Mutating a nanobody against a transcobalamin-like domain

A methionine on a target loop marks this site, where the binder's framework, CDR2 and CDR3 converge. The target is the transcobalamin-like C-terminal domain-containing protein of Leptonema illini, and the sequence may cover just one domain. All structures and effects on binding here are computed estimates, not measurements.

Target: MQPIRIILTGLIALTLLQCGKEPSAPQTSGEVTVEITGKTLTGTIVSGATLLETMDKLKAAGQIQFEASGTGEMTMVDSLNGQKNEGAGDTKRNWLYAHNGKLSPLGIGQLKLNPGDRITWCFVLWQDRESCK

Starting nanobody: QVQLQESGGGLVQAGGSLRLSCAASGYIFSITSMGWYRQAPGKEREFVAAINVLGSTYYADSVKGRFTISRDNAKNTVYLQMNSLKPEDTAVYYCAAADFLRNRRPYWGQGTQVTVSS

This is the structural model for those sequences.
Amino acid sequence: MQPIRIILTGLIALTLLQCGKEPSAPQTSGEVTVEITGKTLTGTIVSGATLLETMDKLKAAGQIQFEASGTGEMTMVDSLNGQKNEGAGDTKRNWLYAHNGKLSPLGIGQLKLNPGDRITWCFVLWQDRESCK
Amino acid sequence: QVQLQESGGGLVQAGGSLRLSCAASGYIFSITSMGWYRQAPGKEREFVAAINVLGSTYYADSVKGRFTISRDNAKNTVYLQMNSLKPEDTAVYYCAAADFLRNRRPYWGQGTQVTVSS
Repeated sequence: MQPIRIILTGLIALTLLQCGKEPSAPQTSGEVTVEITGKTLTGTIVSGATLLETMDKLKAAGQIQFEASGTGEMTMVDSLNGQKNEGAGDTKRNWLYAHNGKLSPLGIGQLKLNPGDRITWCFVLWQDRESCK
Repeated sequence: QVQLQESGGGLVQAGGSLRLSCAASGYIFSITSMGWYRQAPGKEREFVAAINVLGSTYYADSVKGRFTISRDNAKNTVYLQMNSLKPEDTAVYYCAAADFLRNRRPYWGQGTQVTVSS
């Protein structure tokens, strides 16, 4: 009785996948970098997955906590790792994120990722937003 | 400071159409995602439709094929064209603006009543 879990024999490629003839290593998932206030995490994606999907995986793995409101494409991050957005005003810090060095105008359910992408989450005043790269 | 004002609600017979408008003032409309939500008496507010800053649109399953969201950045206005209306579409419809760039609480309009009679 072969255990089903023996698939990803390491760096070597073989999965004992009986559907079709996939003898070589399967196409690997791509990786993205998610940095949160200086701490760097690696997410695994299929190309075109959303940032929301990536963050959900990191949360399920216990690597982050976040709370959000809305669903899907209108999902808005309310808190990250226990820190809530502070709201509007010149003295208020909120969670912003950069995608590949540029602040993103998209919700996390709207941004599609490619392997090698870098996400940087920053908890900053609006006047300091250019530090979020 | 964003202010949102809905208009175009009213009473319509089932199978009819209405067009809702939401005019924004006091803010840069073109950098927000705009959405419509609705709330029937005794129910939670539910998502209806959204249009993001790039023009991509999203719909709740219950309205797909009947409702169309659009935006006119020159007029700072978002529209909801509602066709083939059903009594279950009866609700107060709220416009929402989300500034995902700044990740701030969404702005909400005061709502406009839509009543669909059989």

Numbering is sequential along each chain, not an antibody scheme. The methionine is the target's Met74, and the binder's Phe47, Ala50 and Phe100 rest against it. Each trial mutates the incumbent, the best design so far, and is compared with it.

1. R102I, in CDR3, is predicted to destabilize binding. The binder's Arg102 lies against the target's Trp126, and isoleucine does too, so the contacts alone do not explain the loss. Arginine's flat, charged tip may suit an aromatic ring better than a branched hydrocarbon does.

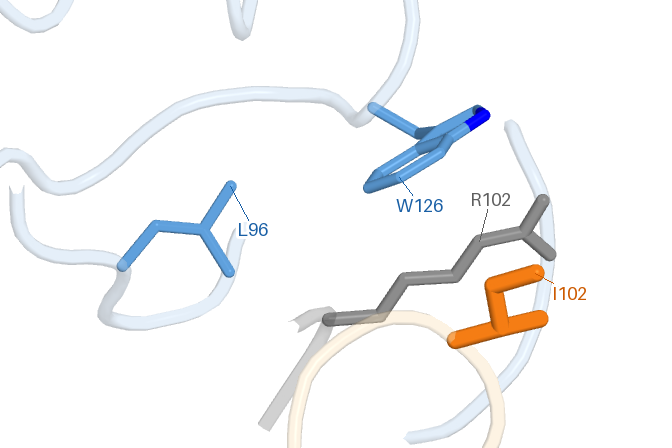
R102I near the target's Leu96 and Trp126, with the old side chain gray, the new one orange and target residues blue. Throughout, dashed lines are the polar contacts of just the one model drawn; the text counts only contacts that most of the models share.

2. With L101V in CDR3, predicted affinity falls. Leucine touches the target's Pro105 and Trp126, while valine keeps both and adds Leu103. The extra contact does not help, perhaps because a shorter side chain, branched near the backbone, fits less snugly.

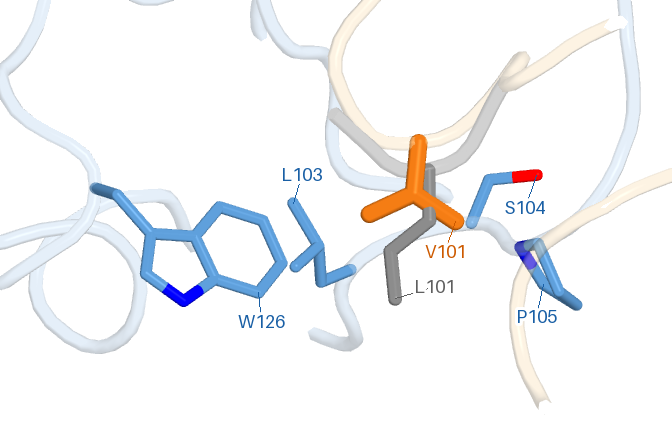
L101V with the target's Leu103, Ser104, Pro105 and Trp126.

3. Given N52R in CDR2, the binder is expected to bind less strongly. Asparagine only grazes the target's Gln110. Arginine settles against it, but the binder's neighboring Val53 loses the target's Pro105, suggesting that the longer side chain disturbs the seating of CDR2.

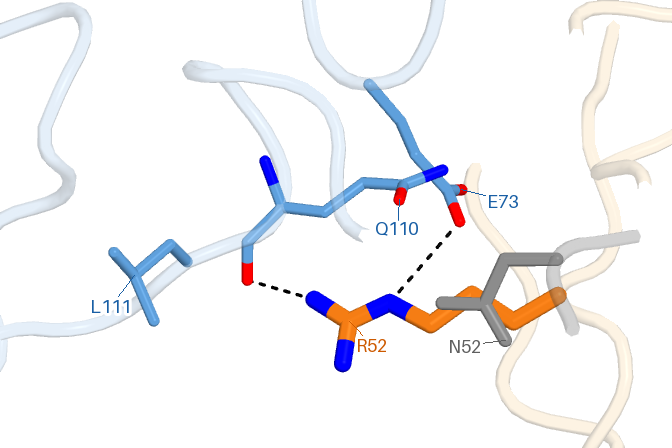
N52R with the target's Glu73, Gln110 and Leu111.

4. If Y58R is made in CDR2, predicted binding is comparable, and the incumbent stays. Tyrosine rests on the target's Glu73 and Gln110. Arginine stays against Glu73 and forms a salt bridge with it, but leaves Gln110 and approaches the target's positively charged Lys112. The binder's Arg104 also loses the target's Ala88. These gains and losses appear to cancel.

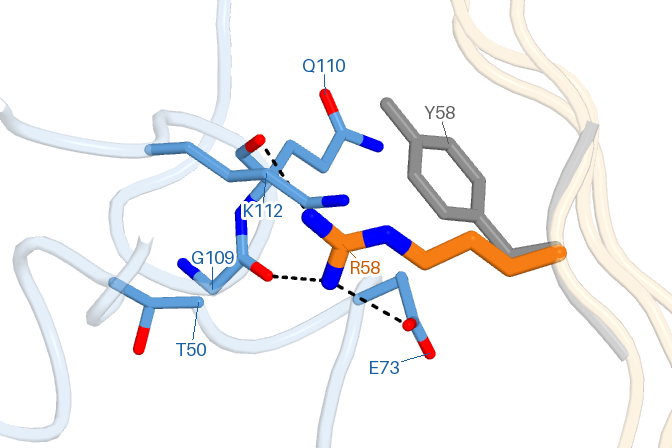
Y58R with the target's Glu73, Gln110 and Lys112, the old binder overlaid on the new pose.

5. F100L, in CDR3, is computed to be severely destabilizing for binding. The phenylalanine touches the target's Met74, Met76, Leu106, Gly107 and Gln110, bridging separate stretches of chain. With leucine, the complex cannot be placed reliably. Hydrophobicity alone seems insufficient without the ring's breadth.

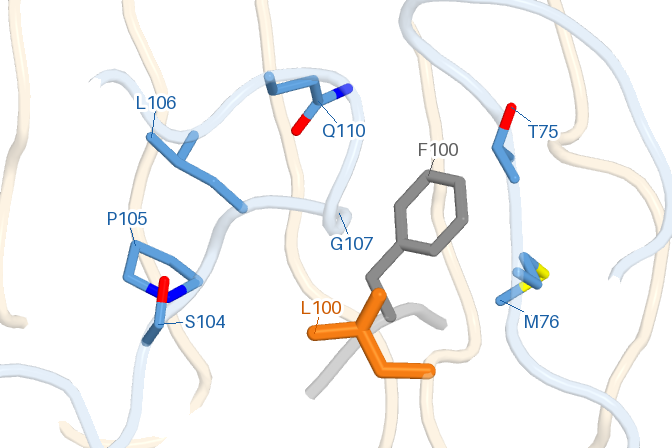
F100L with target residues including Met76, Leu106, Gly107 and Gln110.

6. When F100R goes into the binder, predicted affinity falls sharply. Again there is no trustworthy pose from which to read contacts. Arginine has reach, but it presumably brings charge into the largely nonpolar patch that the ring covers.

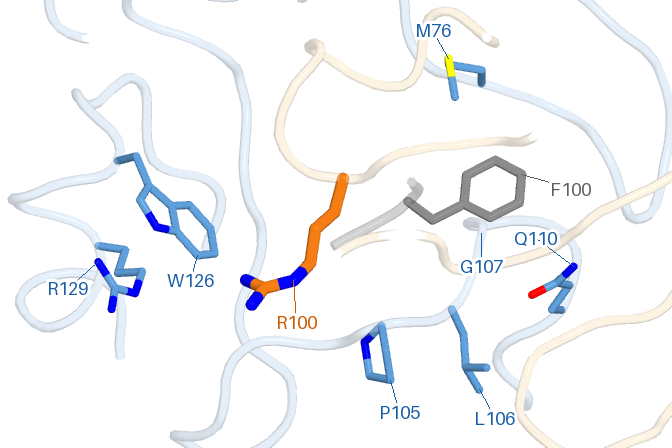
F100R overlaid on the earlier design's pose, with the target's Met76, Leu106, Gln110 and Trp126.

7. With N103D in CDR3, the binder is expected to bind about as strongly, so Asn103 is kept. Asparagine hydrogen-bonds to the target backbone at Val77 and Trp95, whereas aspartate, with no side-chain donor, merely brushes the target's Ala88. The loop seems to compensate. Its Arg102 forms a salt bridge with the target's Asp90, and its Arg104 trades Ala88 for contact with Asn94 and a hydrogen bond to the Val77 backbone. The binder's Phe100 loses the target's Gln110.

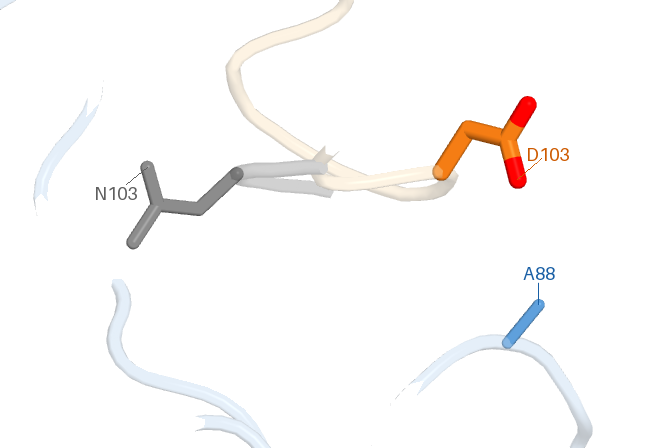
N103D with the target's Ala88, the old binder overlaid on the new pose.

8. If R102M is made, modelled binding is poorer. Methionine is long and flexible like arginine and still lies on the target's Trp126, yet it falls short, as isoleucine does. Both lack the positive charge, so a cation–π attraction is a plausible, though unproven, advantage of arginine.

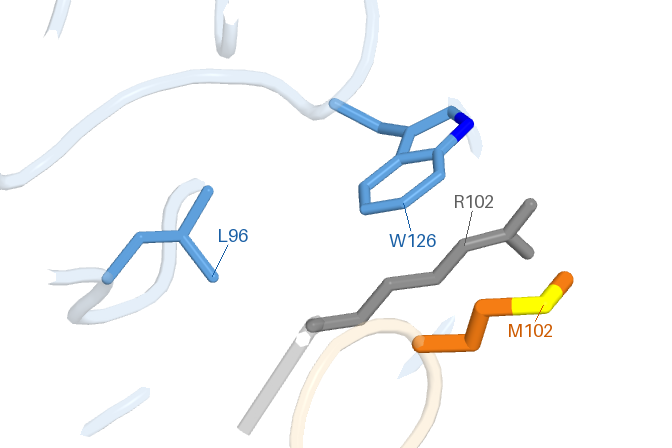
R102M with the target's Leu96 and Trp126.

9. S33R, in CDR1, is predicted to destabilize binding greatly. Serine sits just within reach of the target's Met74 and Gln110, and arginine yields no dependable pose. A light contact need not mean spare room: the small residue probably lets the two surfaces close.

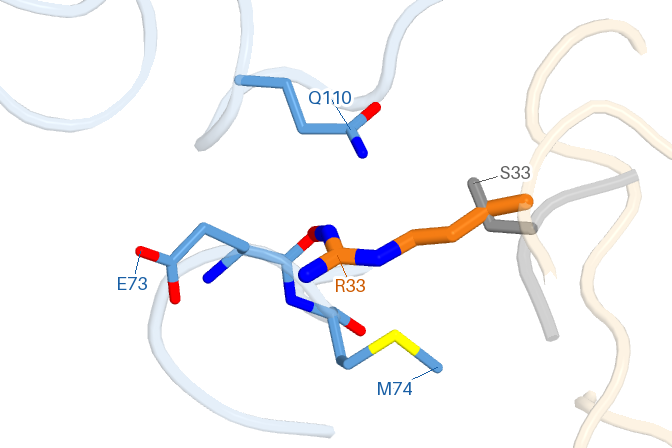
S33R with the target's Glu73, Met74 and Gln110.

10. With L54Y in CDR2, predicted affinity rises. Leucine touches the target's Leu106, while tyrosine covers both Leu106 and Pro105. Aromatic rings stack well on proline, which probably accounts for the gain. This design becomes the incumbent.

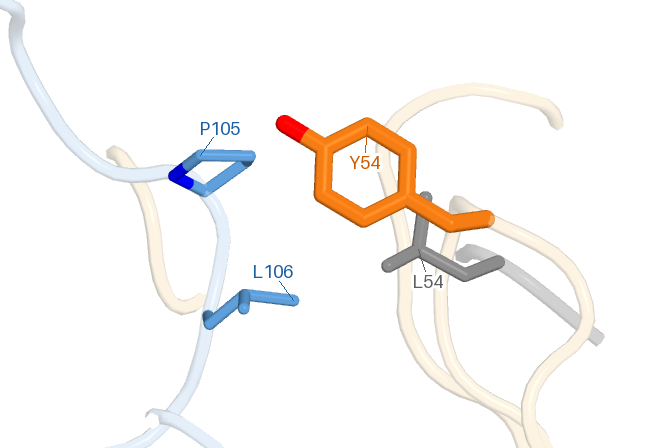
L54Y with the target's Pro105 and Leu106.

11. Given R104G in CDR3, the binder is expected to bind less strongly. In this incumbent the arginine only skims the target's Met76, Gly87, Ala88 and Asn94, and glycine skims Met76, Val77 and Asn85. The binder's Arg102 even gains a salt bridge with the target's Asp90. The contacts offer little explanation, but glycine may make the loop too flexible.

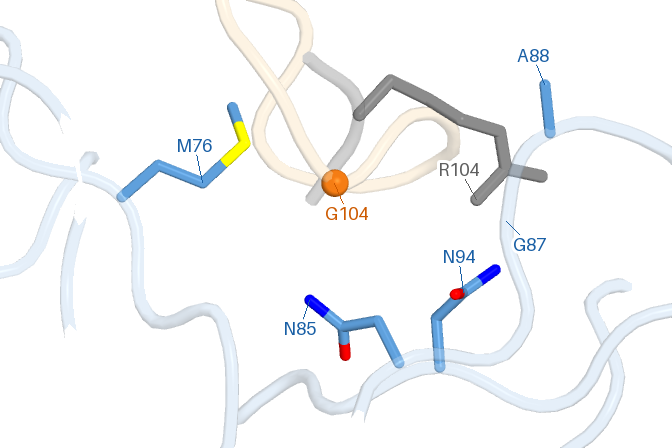
R104G with the target's Met76, Asn85, Gly87, Ala88 and Asn94.

12. If F100D is made, predicted binding is far poorer. The ring spanning the target's methionines and Leu106 gives way to a short carboxylate, and no credible pose emerges. With leucine and arginine faring similarly, the common cause is probably loss of the large aromatic surface.

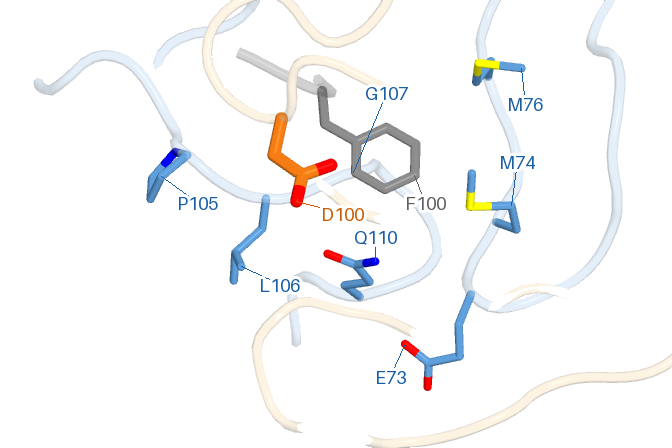
F100D with target residues including Met74, Met76, Leu106 and Gln110.

13. P106Y, in CDR3, is computed to be strongly stabilizing for binding. Proline touches the target's Met76. Tyrosine keeps that contact, extends to Ser69 and Gly70, and hydrogen-bonds to the Met74 backbone. Nearby, the binder's Asn103 exchanges its hydrogen bonds to Val77 and Trp95 for contact with Ala88. Its Arg104 picks up the Val77 backbone and touches Asn85, and its Phe100 loses Gln110. The added surface and polar anchor apparently outweigh the losses, and this design is the new incumbent.

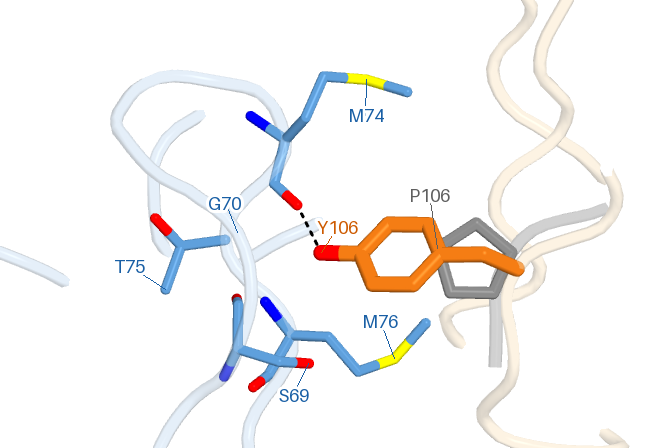
P106Y with the target's Ser69, Gly70, Met74, Thr75 and Met76.

14. When R105E goes into CDR3, predicted affinity rises. Arginine grazes the target's Met76 and Ala88, and glutamate only Met76, so the benefit is probably indirect, perhaps from easing repulsion in an arginine-rich loop. The binder's Phe100 regains the target's Gln110. Its Asn103 leaves Ala88, recovers the Val77 hydrogen bond and bonds through its own backbone to Asn85, while its Arg104 releases Val77 and Asn85. The mutation is carried forward.

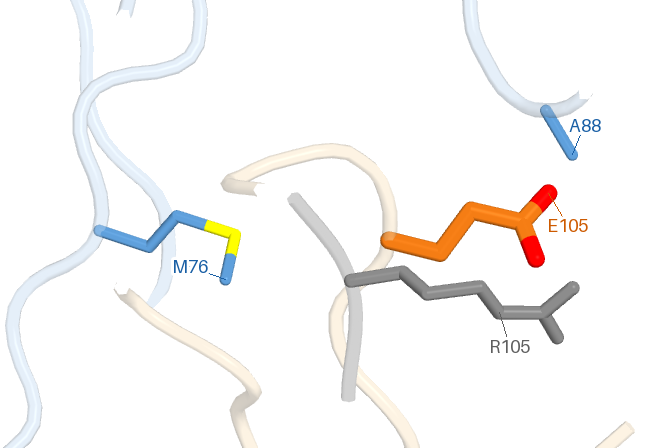
R105E with the target's Met76 and Ala88.

15. With A50R in CDR2, the binder is expected to bind much less strongly. Alanine sits against the target's Met74. Arginine keeps that contact and forms a salt bridge with the target's Glu73, but the framework's Tyr37 and Phe47 both lose Met74, and Tyr37 loses its hydrogen bond to the target's Thr71 backbone. In CDR3, Leu101 gains the target's Leu103 and Arg104 gains Met76 and Asn94, without making up the difference. The bulk seems to pry the framework off the methionine.

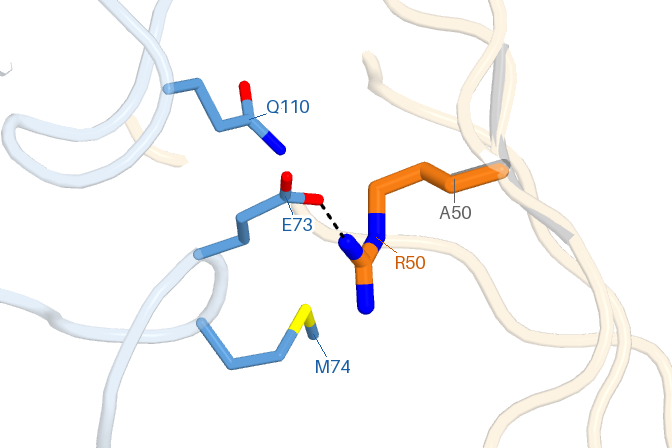
A50R with the target's Glu73, Met74 and Gln110, the old binder overlaid on the new pose.

The best design carries L54Y, R105E and P106Y. It is predicted to bind far better than the starting nanobody, with a confidently modelled interface.

Final nanobody: QVQLQESGGGLVQAGGSLRLSCAASGYIFSITSMGWYRQAPGKEREFVAAINVYGSTYYADSVKGRFTISRDNAKNTVYLQMNSLKPEDTAVYYCAAADFLRNREYYWGQGTQVTVSS

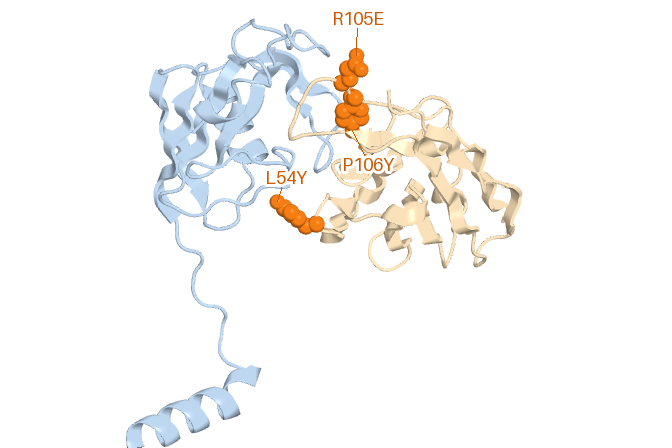
The whole final complex, with the target pale blue, the binder pale orange and the side chains that differ from the start as orange spheres.

For this target, the predictions favor aromatic rings laid over its methionines and its Pro105–Leu106 loop. The binder's Phe100 is central, reaching from Met74 and Met76 to Leu106 and Gln110. Its Tyr106 covers the methionines and bonds to the target backbone, and its Tyr54 covers Pro105 and Leu106. Small residues are favored at binder positions 33, 50 and 52, leaving room for the framework's Tyr37 and Phe47 to meet the target's Met74.

Elsewhere in CDR3, the predictions prefer Leu101 and Arg102 against the target's Trp126, arginine over glycine at 104, and glutamate over arginine at 105. Binder position 58 tolerates tyrosine or arginine, and 103 asparagine or aspartate. They argue against losing the ring at 100, swapping Arg102 for a nonpolar side chain, or crowding arginine in near the target's Met74 and Gln110, even when it gains a salt bridge.